Student: The target is an Ig-like C2-type domain of human neurofascin. The binder is a 75-residue minibinder.

Target: PYWLDEPKNLILAPGEDGRLVCRANGNPKPTVQWMVNGEPLQSAPPNPNREVAGDTIIFRDTQISSRAVYQCNTSNEHGYLLANAFVS

Starting binder: MTPRELIEKYRRAAREALERDSNEERVFIALLRDFTKEVMALFPDASIAELERIFRAFDRMRLRVEEEHRRAQSH

Here is the predicted structure of the unmutated complex.
Amino acid sequence: PYWLDEPKNLILAPGEDGRLVCRANGNPKPTVQWMVNGEPLQSAPPNPNREVAGDTIIFRDTQISSRAVYQCNTSNEHGYLLANAFVS
Amino acid sequence: MTPRELIEKYRRAAREALERDSNEERVFIALLRDFTKEVMALFPDASIAELERIFRAFDRMRLRVEEEHRRAQSH
Repeated sequence: PYWLDEPKNLILAPGEDGRLVCRANGNPKPTVQWMVNGEPLQSAPPNPNREVAGDTIIFRDTQISSRAVYQCNTSNEHGYLLANAFVS
Repeated sequence: MTPRELIEKYRRAAREALERDSNEERVFIALLRDFTKEVMALFPDASIAELERIFRAFDRMRLRVEEEHRRAQSH
């Protein structure tokens, strides 16, 4: 796989919206898996201000004051790519 | 513990894990999960710049270990 959109760090003020994007290409087309603070995103506690749409995480009207690290793994049978993005 | 010492701990762990499981993705995803939890616990006040440096060092370690592993698998 190779990167199309590597996720970038995100600094959000209270009430601000933002998003993280993780996109890669390859043959076969790679799949994306997200983690937050070392846990698979699907296993993390629900967060009504965070919506996951495959390769994109959308943050709406957040009141968070703590930082988090997000990791995306994009993989297919031939390899994988890892990236970190910090949200605070 | 310093970030350098933590990276070396995970370098050893990676080499050992790859002896038992040659799937590099599975090994390093599991290690990244544990590494991330330790970093956040050990360095709760680290700046974003410091965290980027720490995770970049982990990534360099991962790529080096994977290269070693792939060469050891070649004939």

Where is the site?

Tutor: The binder's second and third helices lie across target strands bearing Met35, Gln71, Asn73, Tyr80, Leu82 and Phe86, and reach loops at Asn37 to Pro40 and Arg67. Every structure and outcome here is computed, and none is measured.

Student: Is binder mutation p.Glu25Leu predicted to improve on the parent sequence, the best so far?

Tutor: No, it is a step backward. Leucine still rests against target Tyr80 but cannot make glutamate's hydrogen bonds to Asn73 and Ser75, which probably explains the loss.

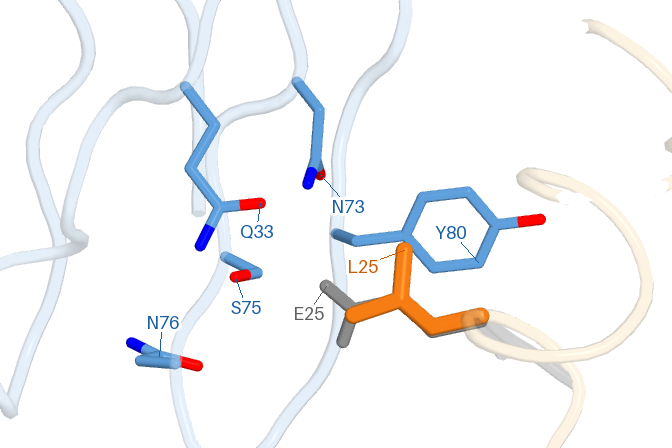
p.Glu25Leu near target Asn73, Ser75 and Tyr80, with the old side chain gray, the new orange and target residues blue. These views use one predicted model apiece and draw its polar contacts as dashes; the text goes by what most predictions agree on, which may be fewer bonds.

Student: How does p.Ile29Val + p.Phe55His + p.Gln73Leu affect affinity?

Tutor: Predicted affinity decreases. Val29 trades target Asn73 for Met35, and binder position 73 makes no lasting contact. His55 still meets target Asn84 and Phe86, though its more polar ring may suit Phe86 less.

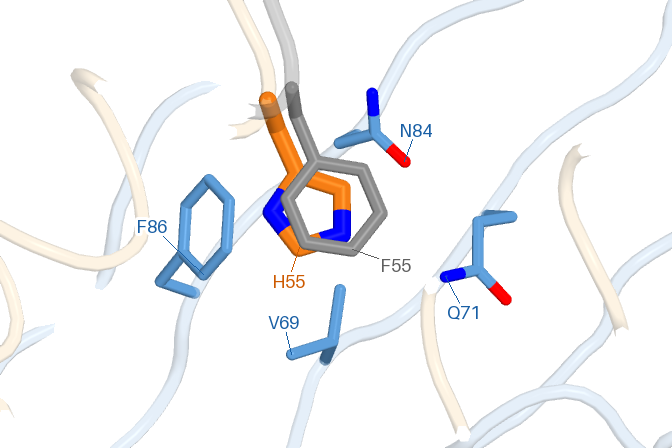
p.Phe55His beside target Asn84 and Phe86.

Student: In the model, does p.Glu24Phe + p.Ile29Asn + p.Ile48Trp tighten or loosen the complex?

Tutor: It loosens it. Phe24 gains packing on target Tyr80 and Trp48 on Asn9, but polar Asn29 only grazes Asn73 and Leu82. Losing isoleucine's packing there may outweigh the gains.

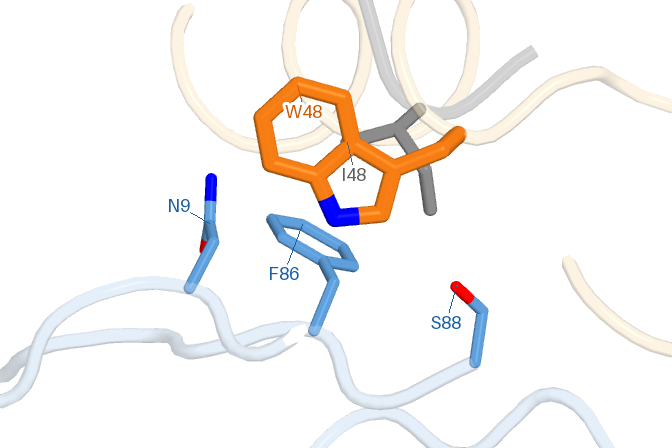
p.Ile48Trp beside target Asn9 and Phe86.

Student: Is p.Glu25Met + p.Arg33Lys + p.Glu66Asp worth pursuing?

Tutor: No, it is predicted to bind worse. Met25 forfeits the hydrogen bonds to target Asn73 and Ser75. Lys33 keeps the salt bridge to Glu39 but leaves Met35, Pro40 and the bond to Gly38. Asp66 preserves the bond to Tyr80.

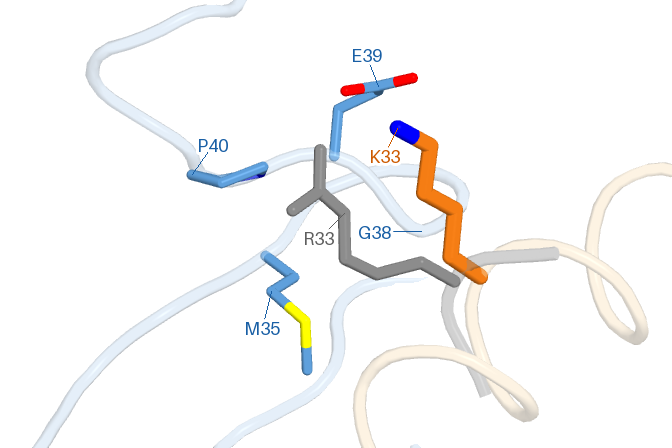
p.Arg33Lys beside target Met35, Gly38, Glu39 and Pro40.

Student: Does p.Glu24Val + p.Asp45Glu retain less affinity than the parent sequence?

Tutor: No, predicted affinity is about the same. Before and after, these positions merely brush target Tyr80 and Arg67, respectively. The parent sequence stays.

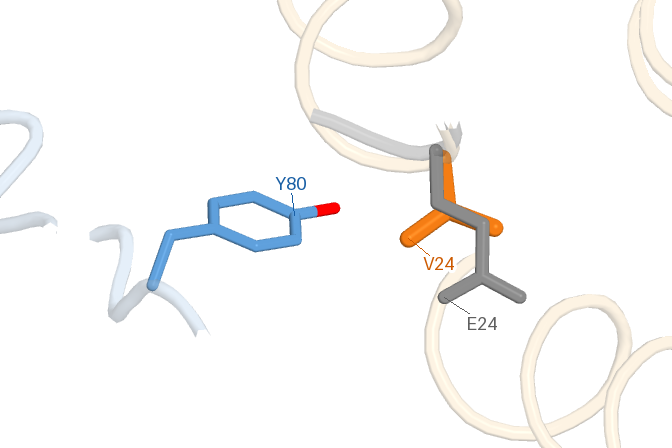
p.Glu24Val near target Tyr80.

Student: What does p.Leu32Phe + p.Leu51Val do to the interaction?

Tutor: It loosens the modelled interaction. Shorter Val51 withdraws from target Phe86. Phe32 keeps leucine's partners, Met35, Gln71 and Leu82, but its bulk may disturb neighbors: binder Arg33 and Thr36 lose their polar bonds.

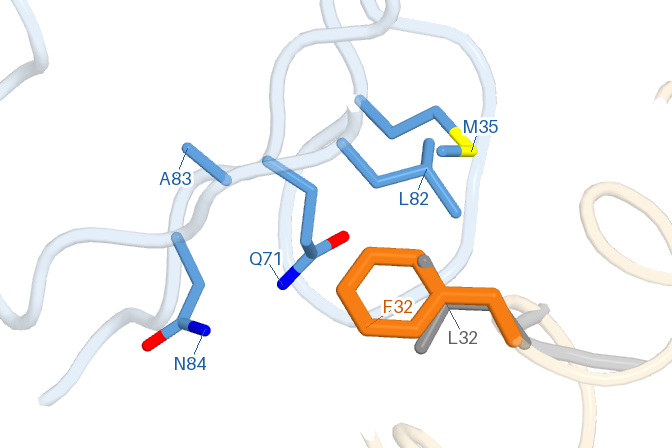
p.Leu32Phe beside target Met35, Gln71 and Leu82.

Student: Is p.Thr36Arg + p.Ala46Gly + p.Glu52Arg a predicted improvement?

Tutor: No, it is a large step backward, with no reliable placement of the binder. The original residues hydrogen-bond to target Gln71, Arg67 and Asn9, respectively. Arginine may not fit threonine's spot, but no single cause can be isolated.

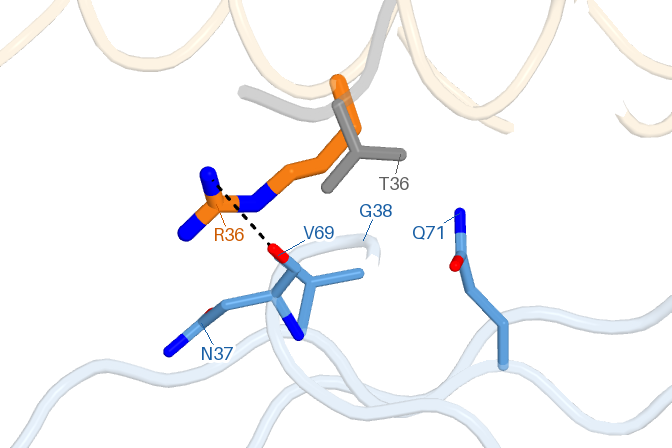
p.Thr36Arg with target Asn37, Gly38, Val69 and Gln71.

Student: What is the effect of p.Glu25Gly + p.Leu32Met + p.Ile48Val on affinity?

Tutor: Computed affinity falls. Gly25 has no side chain to bond with target Asn73 and Ser75, and Met32 loses Met35, while Val48 stays on Phe86. The lost bonds are again a likely contributor.

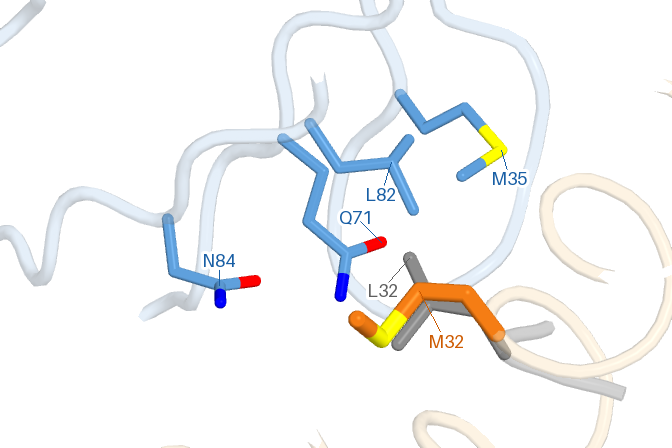
p.Leu32Met near target Met35, Gln71 and Leu82.

Student: Does p.Glu25Val + p.Thr36Leu tighten or loosen the modelled complex?

Tutor: It loosens it greatly. Leu36 adds packing on target Val69 but lacks threonine's hydroxyl for bonding to Gln71, and Val25 cannot bond to Asn73 or Ser75. Nonpolar contact seems a poor substitute.

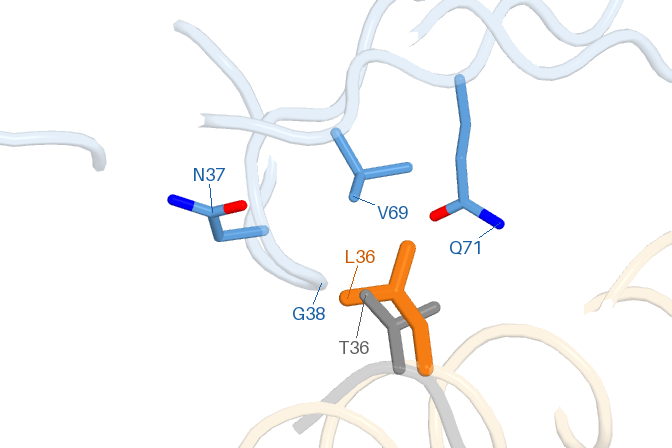
p.Thr36Leu beside target Asn37, Val69 and Gln71.

Student: Is p.Arg33Met worth pursuing for binding?

Tutor: Yes, it is predicted to bind better and joins the parent sequence. Arginine's salt bridge to target Glu39 and hydrogen bond to the Gly38 backbone disappear, while methionine lies against Met35, Gly38, Glu39 and Pro40. This patch may favor a flexible nonpolar chain over a charge that is costly to strip of water.

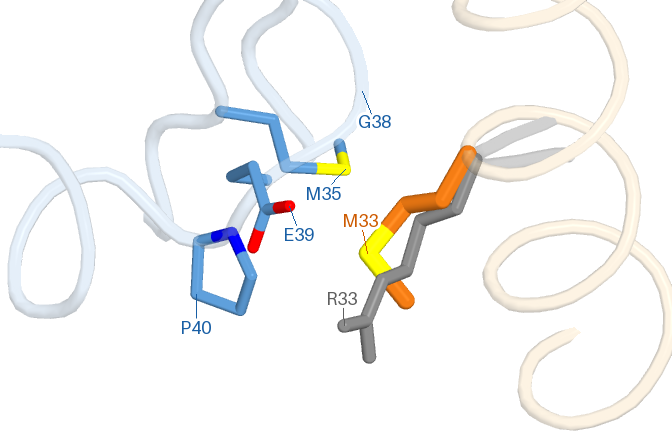
p.Arg33Met beside target Met35, Gly38, Glu39 and Pro40.

Student: Does p.Thr36Asp + p.Ser47Tyr + p.Glu52Phe retain less affinity?

Tutor: Yes, far less in the prediction. Phe52 loses the hydrogen bond to target Asn9 and the packing on Phe86, and Tyr47 finds no stable partner. Asp36 bonds to Gln71 and Gly38, but burying its charge may be costly.

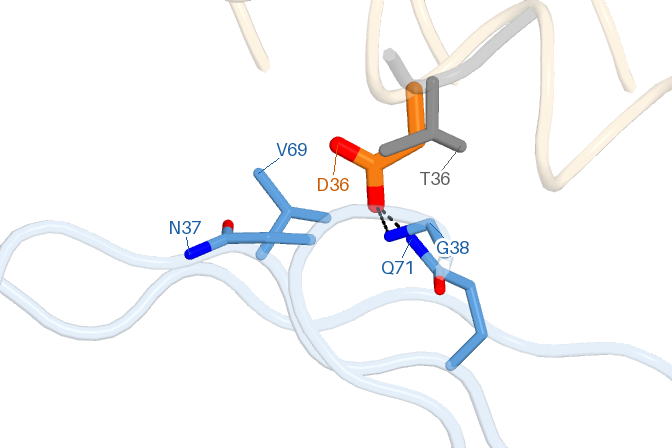
p.Thr36Asp beside target Asn37, Gly38 and Gln71.

Student: Say what p.Met40Leu + p.Leu63Ala does to the interaction.

Tutor: It tightens the predicted interaction, and both mutations carry forward. Binder position 40 shifts from target Val69 to Asn37, while binder Phe55 picks up Val69. Position 63 makes no persistent contact either way. Better nonpolar fit is plausible, but neither mutation is tested alone.

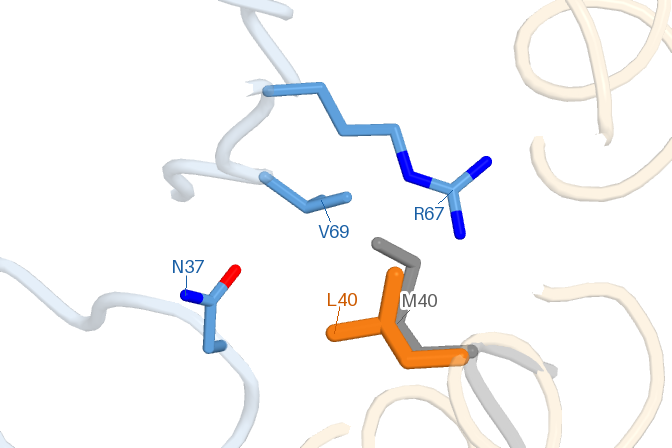
p.Met40Leu near target Asn37 and Val69.

Student: Is p.Phe43Trp + p.Arg62Lys expected to improve on the parent sequence?

Tutor: No, it is roughly equal and is not kept. Lys62 preserves the hydrogen bond to target Tyr80, packing there instead of on Leu82. Either ring at position 43 only skims Arg67.

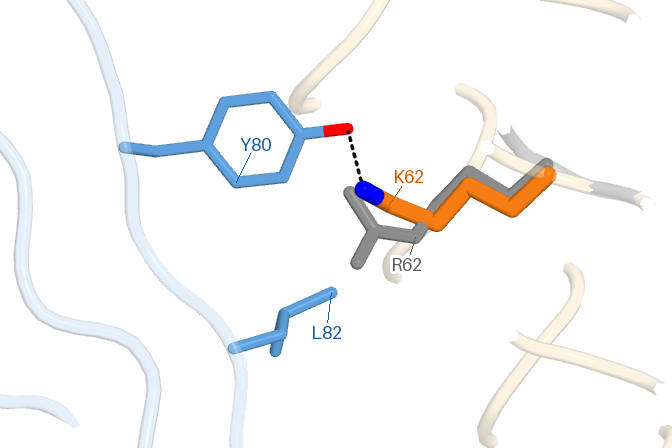
p.Arg62Lys beside target Tyr80 and Leu82.

Student: Evaluate the effect of p.Ile29Val + p.Arg56Ala + p.His75Gln on affinity.

Tutor: Predicted affinity increases, and all three enter the parent sequence. Val29 keeps target Met35 and Asn73 but loses Leu82, and binder positions 56 and 75 have no lasting contacts. The contacts don't explain the gain. Val29 also appears in an earlier losing variant, so it earns no individual credit.

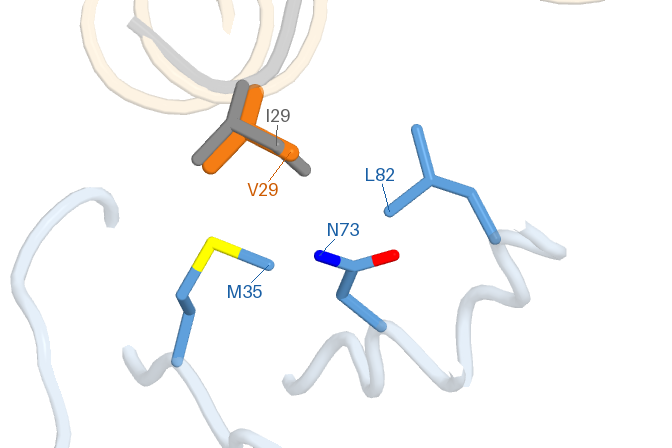
p.Ile29Val near target Met35, Asn73 and Leu82.

Student: Does p.Ala46Phe + p.Phe55Leu + p.Glu66Lys tighten or loosen the computed complex?

Tutor: It loosens it. Smaller Leu55 no longer reaches target Val69, and Lys66 loses the hydrogen bond to Tyr80; either could matter. Position 46 still bonds to Arg67 through its backbone.

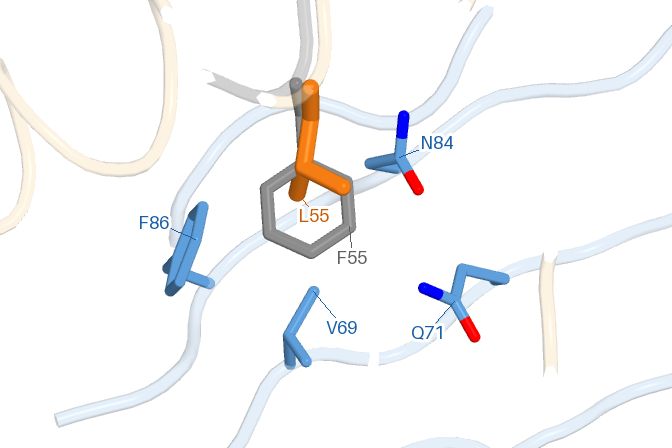
p.Phe55Leu near target Val69, Asn84 and Phe86.

Student: Is p.Leu32Gln + p.Met33Arg + p.Arg64Glu worth pursuing?

Tutor: No, it is predicted to bind far worse. Polar Gln32 gains a hydrogen bond to target Asn84 but abandons hydrophobic Leu82. Arg33 restores the Glu39 salt bridge while undoing an earlier gain, and position 64 stays off the interface. This stretch appears to prefer nonpolar side chains.

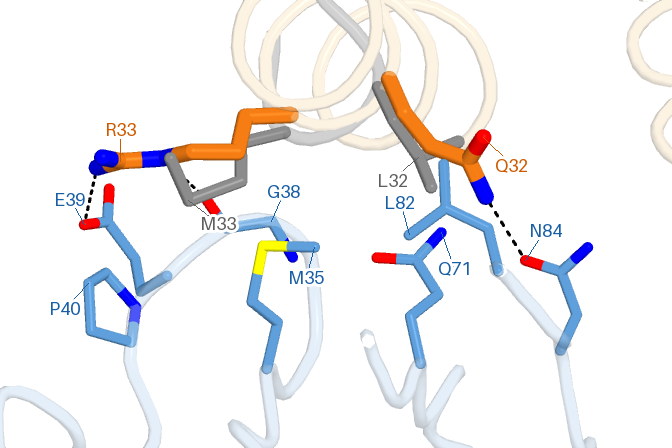
p.Met33Arg and p.Leu32Gln near target Met35, Glu39, Leu82 and Asn84.

Student: Does p.Leu51Ile + p.Asp59Asn + p.Glu66Val retain less affinity?

Tutor: Yes, much less in the model. Ile51 stays on target Phe86, though binder Ile48 slips off it. Asn59 loses aspartate's hydrogen bond to Asn84, and both Val66 and binder Arg62 fail to bond to Tyr80. Those polar losses probably contribute.

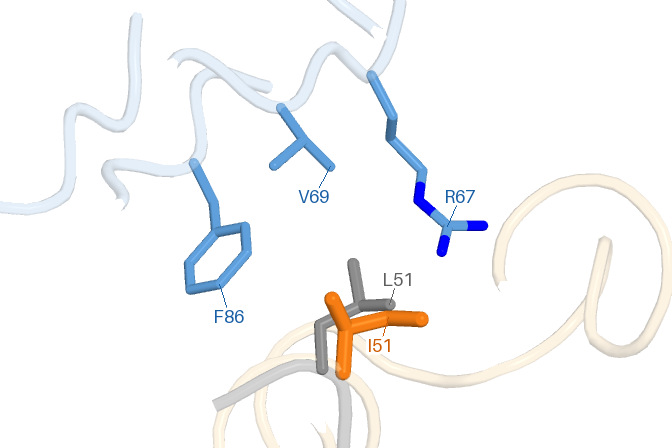
p.Leu51Ile near target Arg67, Val69 and Phe86.

Student: Which design is best overall?

Tutor: The one carrying p.Ile29Val + p.Arg33Met + p.Met40Leu + p.Arg56Ala + p.Leu63Ala + p.His75Gln. It is predicted to bind far better than the start, with a confidently modelled interface.

Final binder: MTPRELIEKYRRAAREALERDSNEERVFVALLMDFTKEVLALFPDASIAELERIFAAFDRMRARVEEEHRRAQSQ

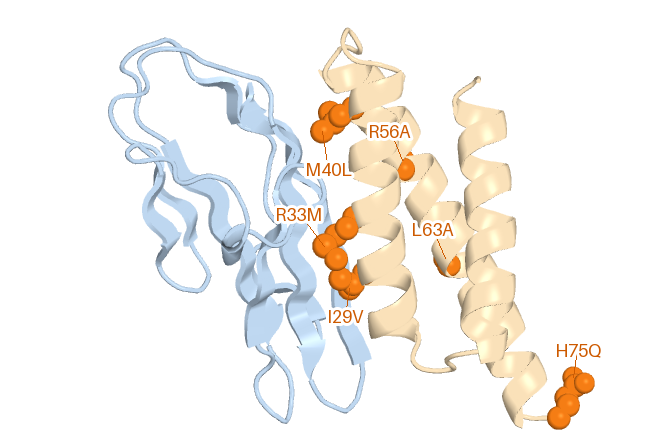
The final complex, with the target pale blue, the binder pale orange and side chains that differ from the start as orange spheres.

Student: What does this target want from a binder?

Tutor: The predictions favor nonpolar packing held in place by hydrogen bonds. On the binder's second helix, that means Val29 and Met33 against target Met35, Leu32 against Leu82, and Leu40 by Asn37 and Val69. On the third, Ile48, Leu51 and aromatic Phe55 cover target Phe86.

The favored polar pairs, binder first, are Glu25 with Asn73 and Ser75, small Thr36 with Gln71, Glu52 with Asn9, Asp59 with Asn84, and Arg62 and Glu66 with Tyr80. The binder's loop backbone holds target Arg67.

The predictions disfavor trading those hydrogen bonds for hydrophobic contact, putting bulk or charge at binder position 36, making positions 29 or 32 polar, or restoring arginine at 33. Only the preferences for Glu25 and Met33 rest on single mutations; the others are inferred from contacts and combined changes.